A nanobody against a bacterial YheU family protein

A lone histidine, the only one in the chain, sat on a strand of our target, a bacterial YheU family protein. Around it lay a mostly nonpolar site with a few acidic side chains, and facing it was a nanobody. Every structure and every shift in binding you will hear about came from computation, not experiment.

Here was the target: MDPRDRFIEVPQTMLPADTRRALLEAFVTRQGYDTTDVGEGMAGWVAELEGQLSRGKLLIVHDIGTESTEVMTLEQWQSFGRQLADDEEEGD

And here was the starting nanobody: DVQLQESGGGLVQAGGSLRLSCAASGSSIRDYIMGWWRQAPGKEREFVARIYLDGSPLLADSVKGRFTISIDSAENTLALQMNRLKPEDTAVYYCFAFNYQSYWGQGTQVTVSS

Structure prediction before any mutation:
Amino acid sequence: MDPRDRFIEVPQTMLPADTRRALLEAFVTRQGYDTTDVGEGMAGWVAELEGQLSRGKLLIVHDIGTESTEVMTLEQWQSFGRQLADDEEEGD
Amino acid sequence: DVQLQESGGGLVQAGGSLRLSCAASGSSIRDYIMGWWRQAPGKEREFVARIYLDGSPLLADSVKGRFTISIDSAENTLALQMNRLKPEDTAVYYCFAFNYQSYWGQGTQVTVSS
């Protein structure tokens, strides 16, 4: 069983634009990107991340169990799935 | 907002079949990621099946080949066809819809006796 089955990949078009932007801004903050630079301010980072969503390099995922929505990279998502599968093997 | 009502649960012998139905009202089912989850007594809620917005189904490994999920857009209903049922399938089955909020039905009991 893939334990990631309790998570839903949320298409970016399903979210209101303001909600999507707020999620991306939170991701920028968590990554520690410098938003005080005029050329790479918050708006610049958000625009780049929207492009990554369109290309599938960044995902919006919803955990049905906790009812929380997060942004993560495709690499983070793939790594997360391997770790959850390892944990589930112990007790299933 | 969407309202969901399950039906079709009941008692069935192992190896038997049941068809669950979920009637949606208040919104078109086509605007949601639709699915089924189940919960056995004393256990956490478990994913069973869902349909993505593009109509592609995804089923849990434990039910692949036995269960089929489908949508009837004209009737605004979601269905789960359950074949070759096992006692391990005994649970309350919940219809589920997701937009940017989660909506759940009340659940329908499925009991599979050996």

We numbered each chain sequentially, without an antibody scheme. In the starting model, the binder's F98, in CDR3, lay against that histidine, H62, and the target's I8, V10 and M14. The binder's I33 and L53 also met M14, while its W37, F96 and W104 gathered around the target's I64. Each mutant was built on the running best, and replacements always refer to the binder.

1. With Y100I, the binder was predicted to bind the target far more readily. The CDR3 tyrosine had rested against the target's L15 and P16, whereas the isoleucine only grazed H62. Elsewhere, the binder's W37 and Y52 gained hydrogen bonds to the backbone of the target's D5 and E9, and its F47 reached R4, although its R50 lost a bond to F7. Removing the bulky ring may have let the whole nanobody settle differently. This mutant became the running best.

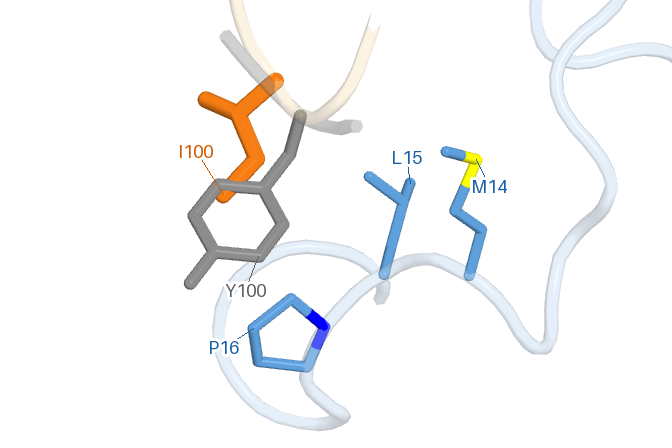
Y100I beside the target's M14, L15 and P16, with the old side chain in gray, the new one in orange and target residues in blue. In every panel, a dashed line is a polar contact in that particular model; some don't hold up in repeat predictions, and the text doesn't count them.

2. For L59T, F98V and N99T, the predicted outcome was a loss of affinity. Position 59, in CDR2, had no steady contact either way. In CDR3, valine at 98 kept the target's I8 and H62 but lost V10, and threonine at 99 traded M14 for L15 and a backbone hydrogen bond to T69. The binder's W37 and F47 also lost hydrogen bonds to D5. Valine may have been too short for its patch, but we could not separate the three replacements, and none was kept.

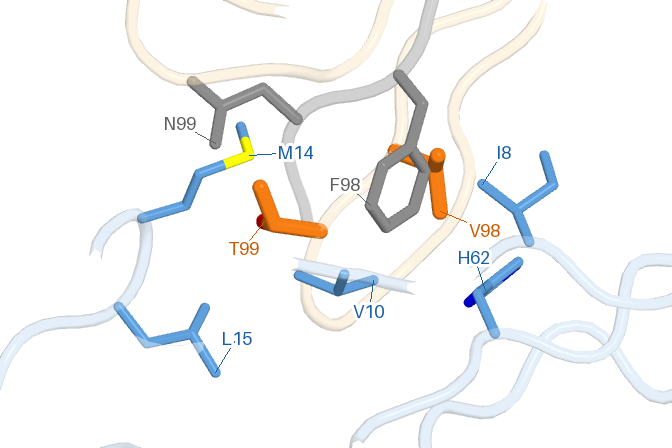
F98V and N99T with the target's I8, V10, M14, L15 and H62.

3. In the D31Y, L58V and Q101R mutant, the modelled bond with the target was far weaker than in the running best. The binder's D31, in CDR1, had brushed the target's M14, its L58 had leaned on R4, and its Q101 had brushed E67. The mutant could not be placed reliably, so we had no new contacts to read, and the light old ones did not explain so large a drop. We set it aside.

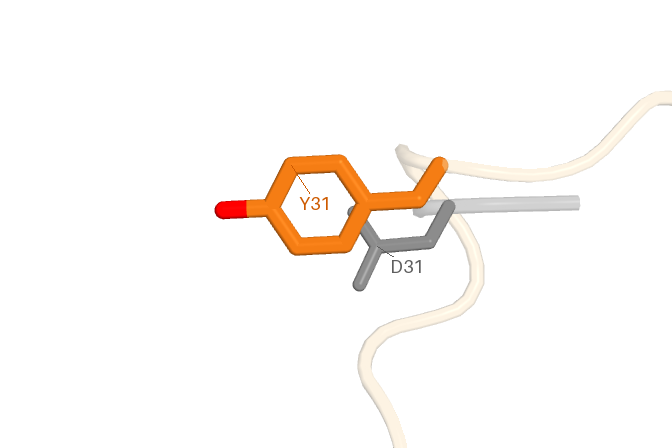
D31Y, with no target residue near enough to draw.

4. Our calculations indicated that S102F strongly disfavored complex formation. This CDR3 serine had hydrogen-bonded to the target's E67 through both backbone and side chain. With phenylalanine, no dependable arrangement of the complex emerged. The replacement came alone, so the position itself mattered: presumably the hydroxyl was missed, the ring lacked room, or both. Serine stayed.

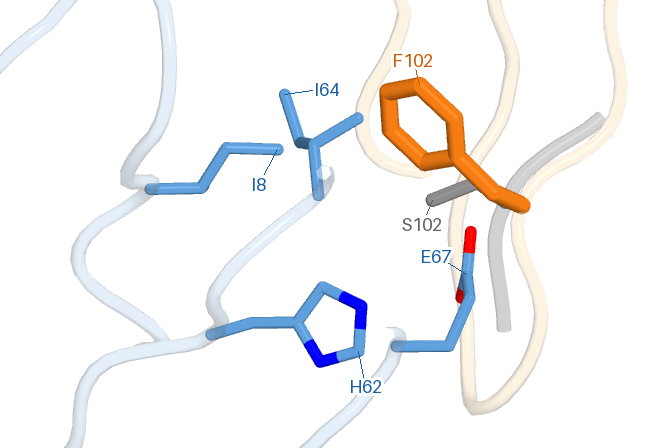
S102F, laid onto the earlier design's pose, with the target's I8, H62, I64 and E67.

5. Y32G, Y52K and L58F: a much worse binder, by prediction. In CDR2, Y52 had hydrogen-bonded to the backbone of the target's E9 and rested on P11, while L58 met R4. Y32, in CDR1, had only skimmed M14. The mutant's position on the target was uncertain. Lysine offers no flat face to a proline, and glycine can loosen a loop, so either could have contributed. The running best stood.

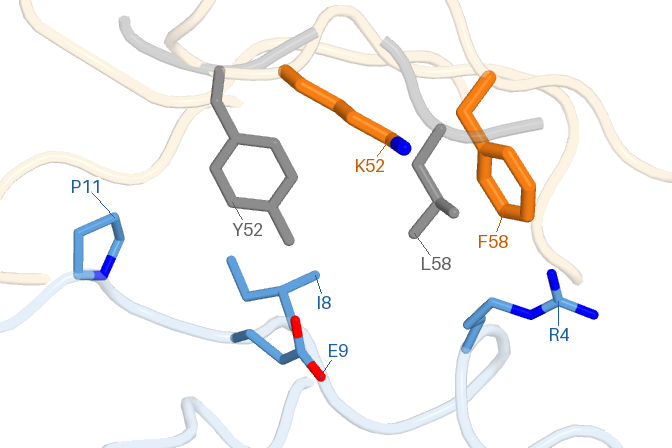
Y52K and L58F with the target's R4, I8, E9 and P11.

6. Carrying I33Y, L53R and S102E, the binder was expected to engage the target far less readily. I33 in CDR1 and L53 in CDR2 had both given the target's M14 nonpolar company, and S102 had bonded to E67. No trustworthy model of the new complex was found. An arginine beside a methionine and a glutamate facing another glutamate both looked like poor matches, though neither was tested alone. All three were dropped.

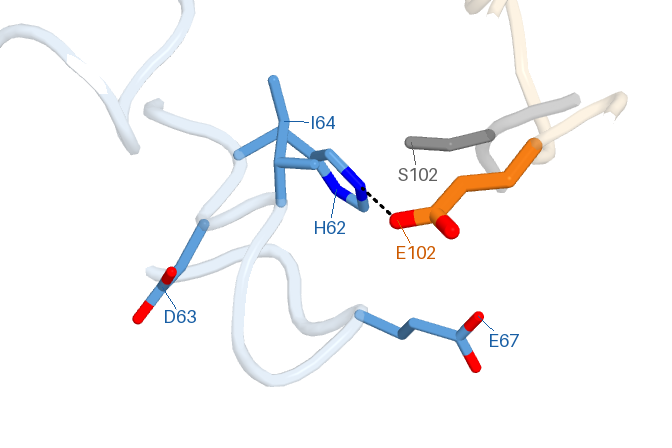
S102E with the target's H62, D63, I64 and E67.

7. For D31S alone, we predicted a loss of affinity. Aspartate and serine each made only glancing contact with the target's M14, and nothing else shifted, so the contacts did not explain the result. We kept the aspartate.

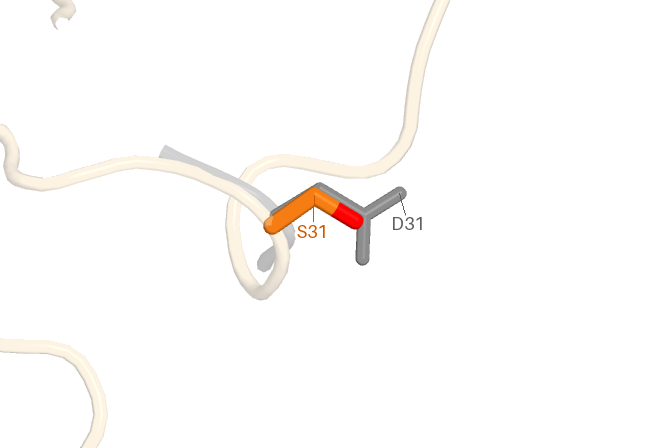
D31S, with no target residue within drawing range.

8. In the L53P, L58V and F98L mutant, the computed bond with the target was stronger than in the running best. Proline at 53 still met the target's M14, and leucine at 98 covered I8, V10 and H62 just as phenylalanine had, so neither ring at 98 nor a long side chain at 53 seemed necessary. Valine at 58 let go of R4. Meanwhile the binder's I100 gained a backbone hydrogen bond to T69 and its E44 bonded to the backbone of M1, while W37 and F47 gave up their bonds to D5.

Notice that L58V had also appeared in the third mutant, with the opposite outcome: a combination tells us little about any one member. These three went forward together as the running best.

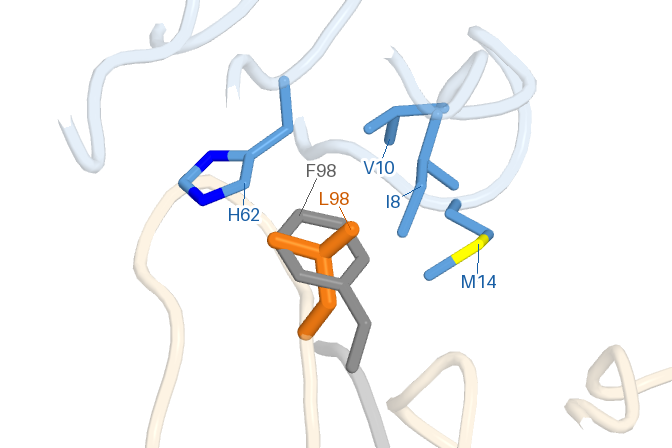
F98L with the target's I8, V10, M14 and H62.

9. Our calculations indicated that P57I, F96W and Q101H favored complex formation. Position 57, in CDR2, stayed clear of the target, and histidine at 101 merely grazed H62, as glutamine had. Tryptophan at 96, at the base of CDR3, kept the target's I8 and I64, perhaps covering these nonpolar side chains more fully with its larger ring. The binder's W104 gained a hydrogen bond to E67, and its S102 no longer pressed against H62. The credit belonged to the trio, which became the running best.

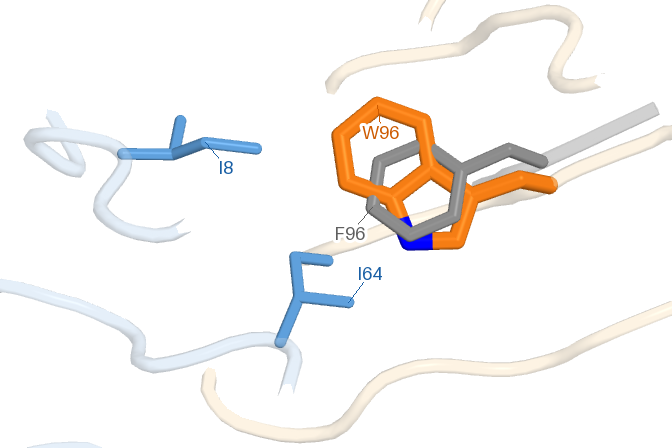
F96W with the target's I8 and I64.

10. R50L, Y52L and L98S: a far poorer predicted binder. The binder's R50 had only skimmed the target's I8, but Y52 had rested on P11, and L98 had covered I8, V10 and H62. The new complex could not be modelled with any assurance. A small, polar serine would plausibly leave that patch bare, although the two CDR2 replacements may have shared the blame. We kept none.

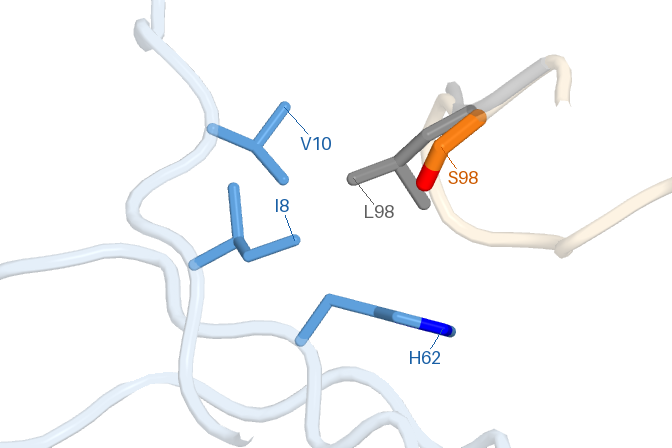
L98S, laid onto the earlier design's pose, with the target's I8, V10 and H62.

11. With D31R, I33M and R50G, the binder was predicted to bind far less readily. I33 had sat against the target's M14, while D31 and R50 only brushed M14 and I8, respectively. We obtained no reliable placement. Methionine is nonpolar too, and the other contacts were light, so the cause remained unclear. The running best was unchanged.

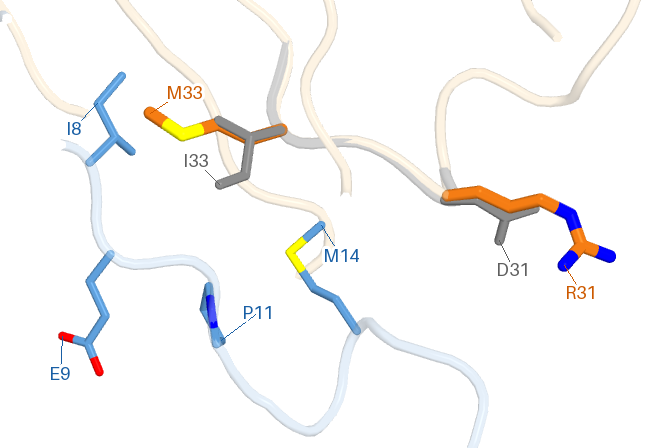
I33M and D31R, laid onto the earlier design's pose, with the target's I8, E9, P11 and M14.

12. For P53D, N99F and S102N, the predicted outcome was a large loss of affinity. The binder's P53 had met the target's M14, and N99 had lightly touched V10, M14 and L15. S102 by now hydrogen-bonded to H62. The mutant found no convincing seat on the target. Aspartate brought a charge to a nonpolar contact, and asparagine, though able to hydrogen-bond, may have been too large at 102. These were discarded.

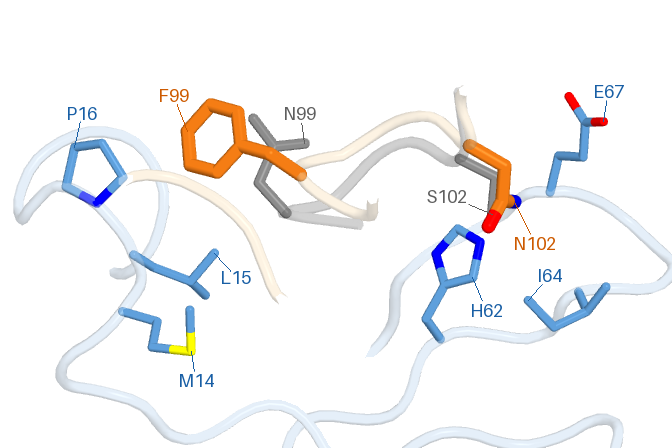
S102N and N99F with the target's M14, L15, P16, H62, I64 and E67.

13. In the Y52F, P53D and L98E mutant, modelled binding was far weaker than in the running best. The original residues had met the target's P11, its M14, and its I8, V10 and H62, respectively. The new arrangement was too uncertain to read. Phenylalanine preserved the ring at 52, so the likelier trouble was the cost of pulling two carboxylates out of water and onto largely nonpolar surface. Nothing was carried forward.

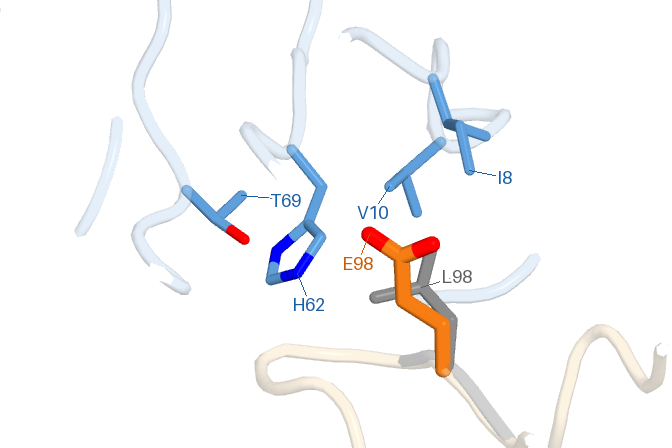
L98E, laid onto the earlier design's pose, with the target's I8, V10, H62 and T69.

14. Our calculations indicated that R50K, I100R and S102Y weighed heavily against complex formation. The binder's I100 had by now nestled among the target's L15, T19 and T69, keeping its backbone bond to T69. S102 had bonded to H62, and R50 had skimmed I8. No credible complex emerged. The lysine was conservative, but a long, charged arginine at 100 and another ring at 102 could each have disrupted CDR3's fit. The running best held.

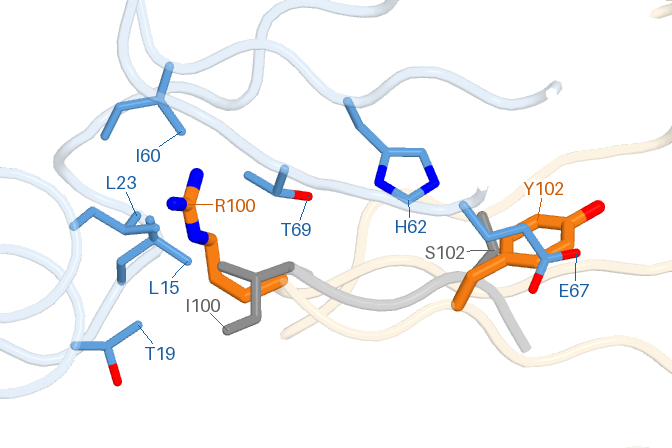
I100R and S102Y, laid onto the earlier design's pose, with the target's L15, T19, L23, I60, H62, E67 and T69.

15. I33H, P53V and S102T: a much worse binder in the prediction. Histidine at 33 kept the target's M14 and added P11 and a hydrogen bond to the backbone of E9. Valine at 53 still met M14, and threonine at 102 still bonded to H62. However, the binder's Y52 lost P11 and its W104 lost I64. Gains at a replaced position may thus have come at the expense of other residues, though the contacts hardly accounted for the size of the drop. We kept the running best.

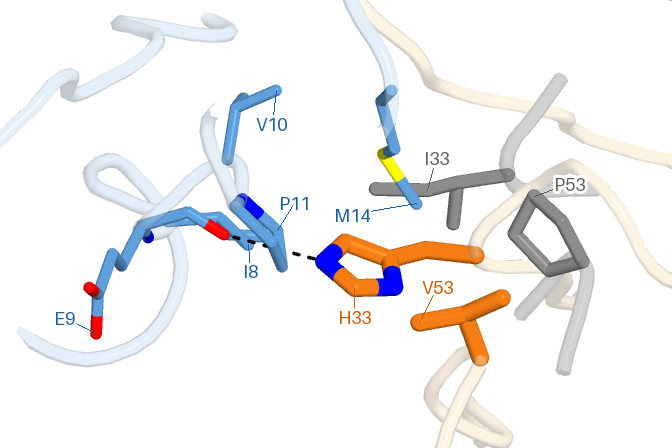
I33H and P53V with the target's I8, E9, V10, P11 and M14.

16. With S102L, the binder was expected to bind the target far less readily. Leucine exchanged serine's hydrogen bond to the target's H62 for nonpolar contact with I8, H62 and I64. The binder's I33 gained I8 and V10, and its F47 moved from D5 to R4, while its W37 and E44 both lost M1. The extra bulk apparently shifted the nanobody, and the new contacts did not make up for what was lost. Serine stayed.

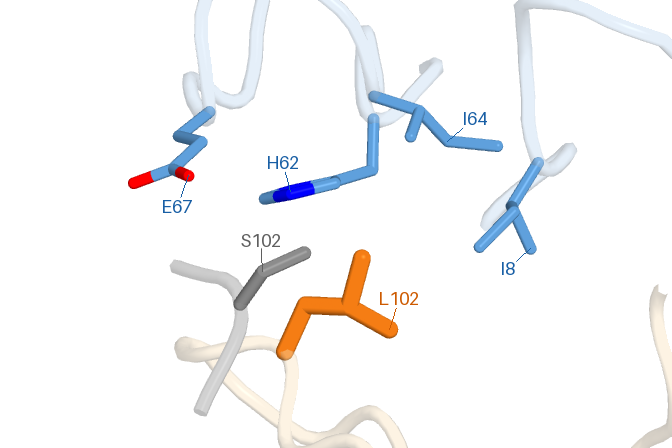
S102L with the target's I8, H62, I64 and E67.

The best design overall was therefore the ninth mutant, carrying L53P, P57I, L58V, F96W, F98L, Y100I and Q101H. It was predicted to bind far better than the starting nanobody, and its interface was modelled with confidence.

Here was its sequence: DVQLQESGGGLVQAGGSLRLSCAASGSSIRDYIMGWWRQAPGKEREFVARIYPDGSIVLADSVKGRFTISIDSAENTLALQMNRLKPEDTAVYYCWALNIHSYWGQGTQVTVSS

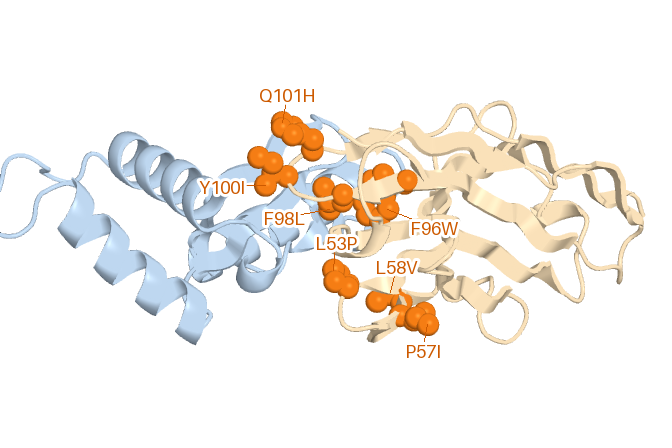
The whole final complex, with the target in pale blue, the binder in pale orange and side chains that differ from the start as orange spheres.

So what did this target want? The predictions favored a nonpolar CDR3 surface: an aromatic residue at 96 over the target's I8 and I64, leucine at 98 over I8, V10 and H62, and isoleucine rather than tyrosine at 100, beside L15, T19 and T69. Of those replacements, only the last was tested alone. Next to them, the predictions favored a small serine at 102, hydrogen-bonded to H62. Every larger substitute, even threonine, came with a large predicted loss, and phenylalanine and leucine each caused one unaided.

Around that core, the favored design held the target's M14 with compact nonpolar side chains at 33 and 53, and P11 with a tyrosine at 52. Its framework contributed too, with W37 and W104 on I64, W37 and F47 on D5, and hydrogen bonds from E44 to M1 and from W104 to E67. The predictions argued against added bulk at 102 and against giving up aspartate at 31. More tentatively, since these came only in combinations, they argued against charges at 53, 98 and 100, and against shrinking 98 below leucine.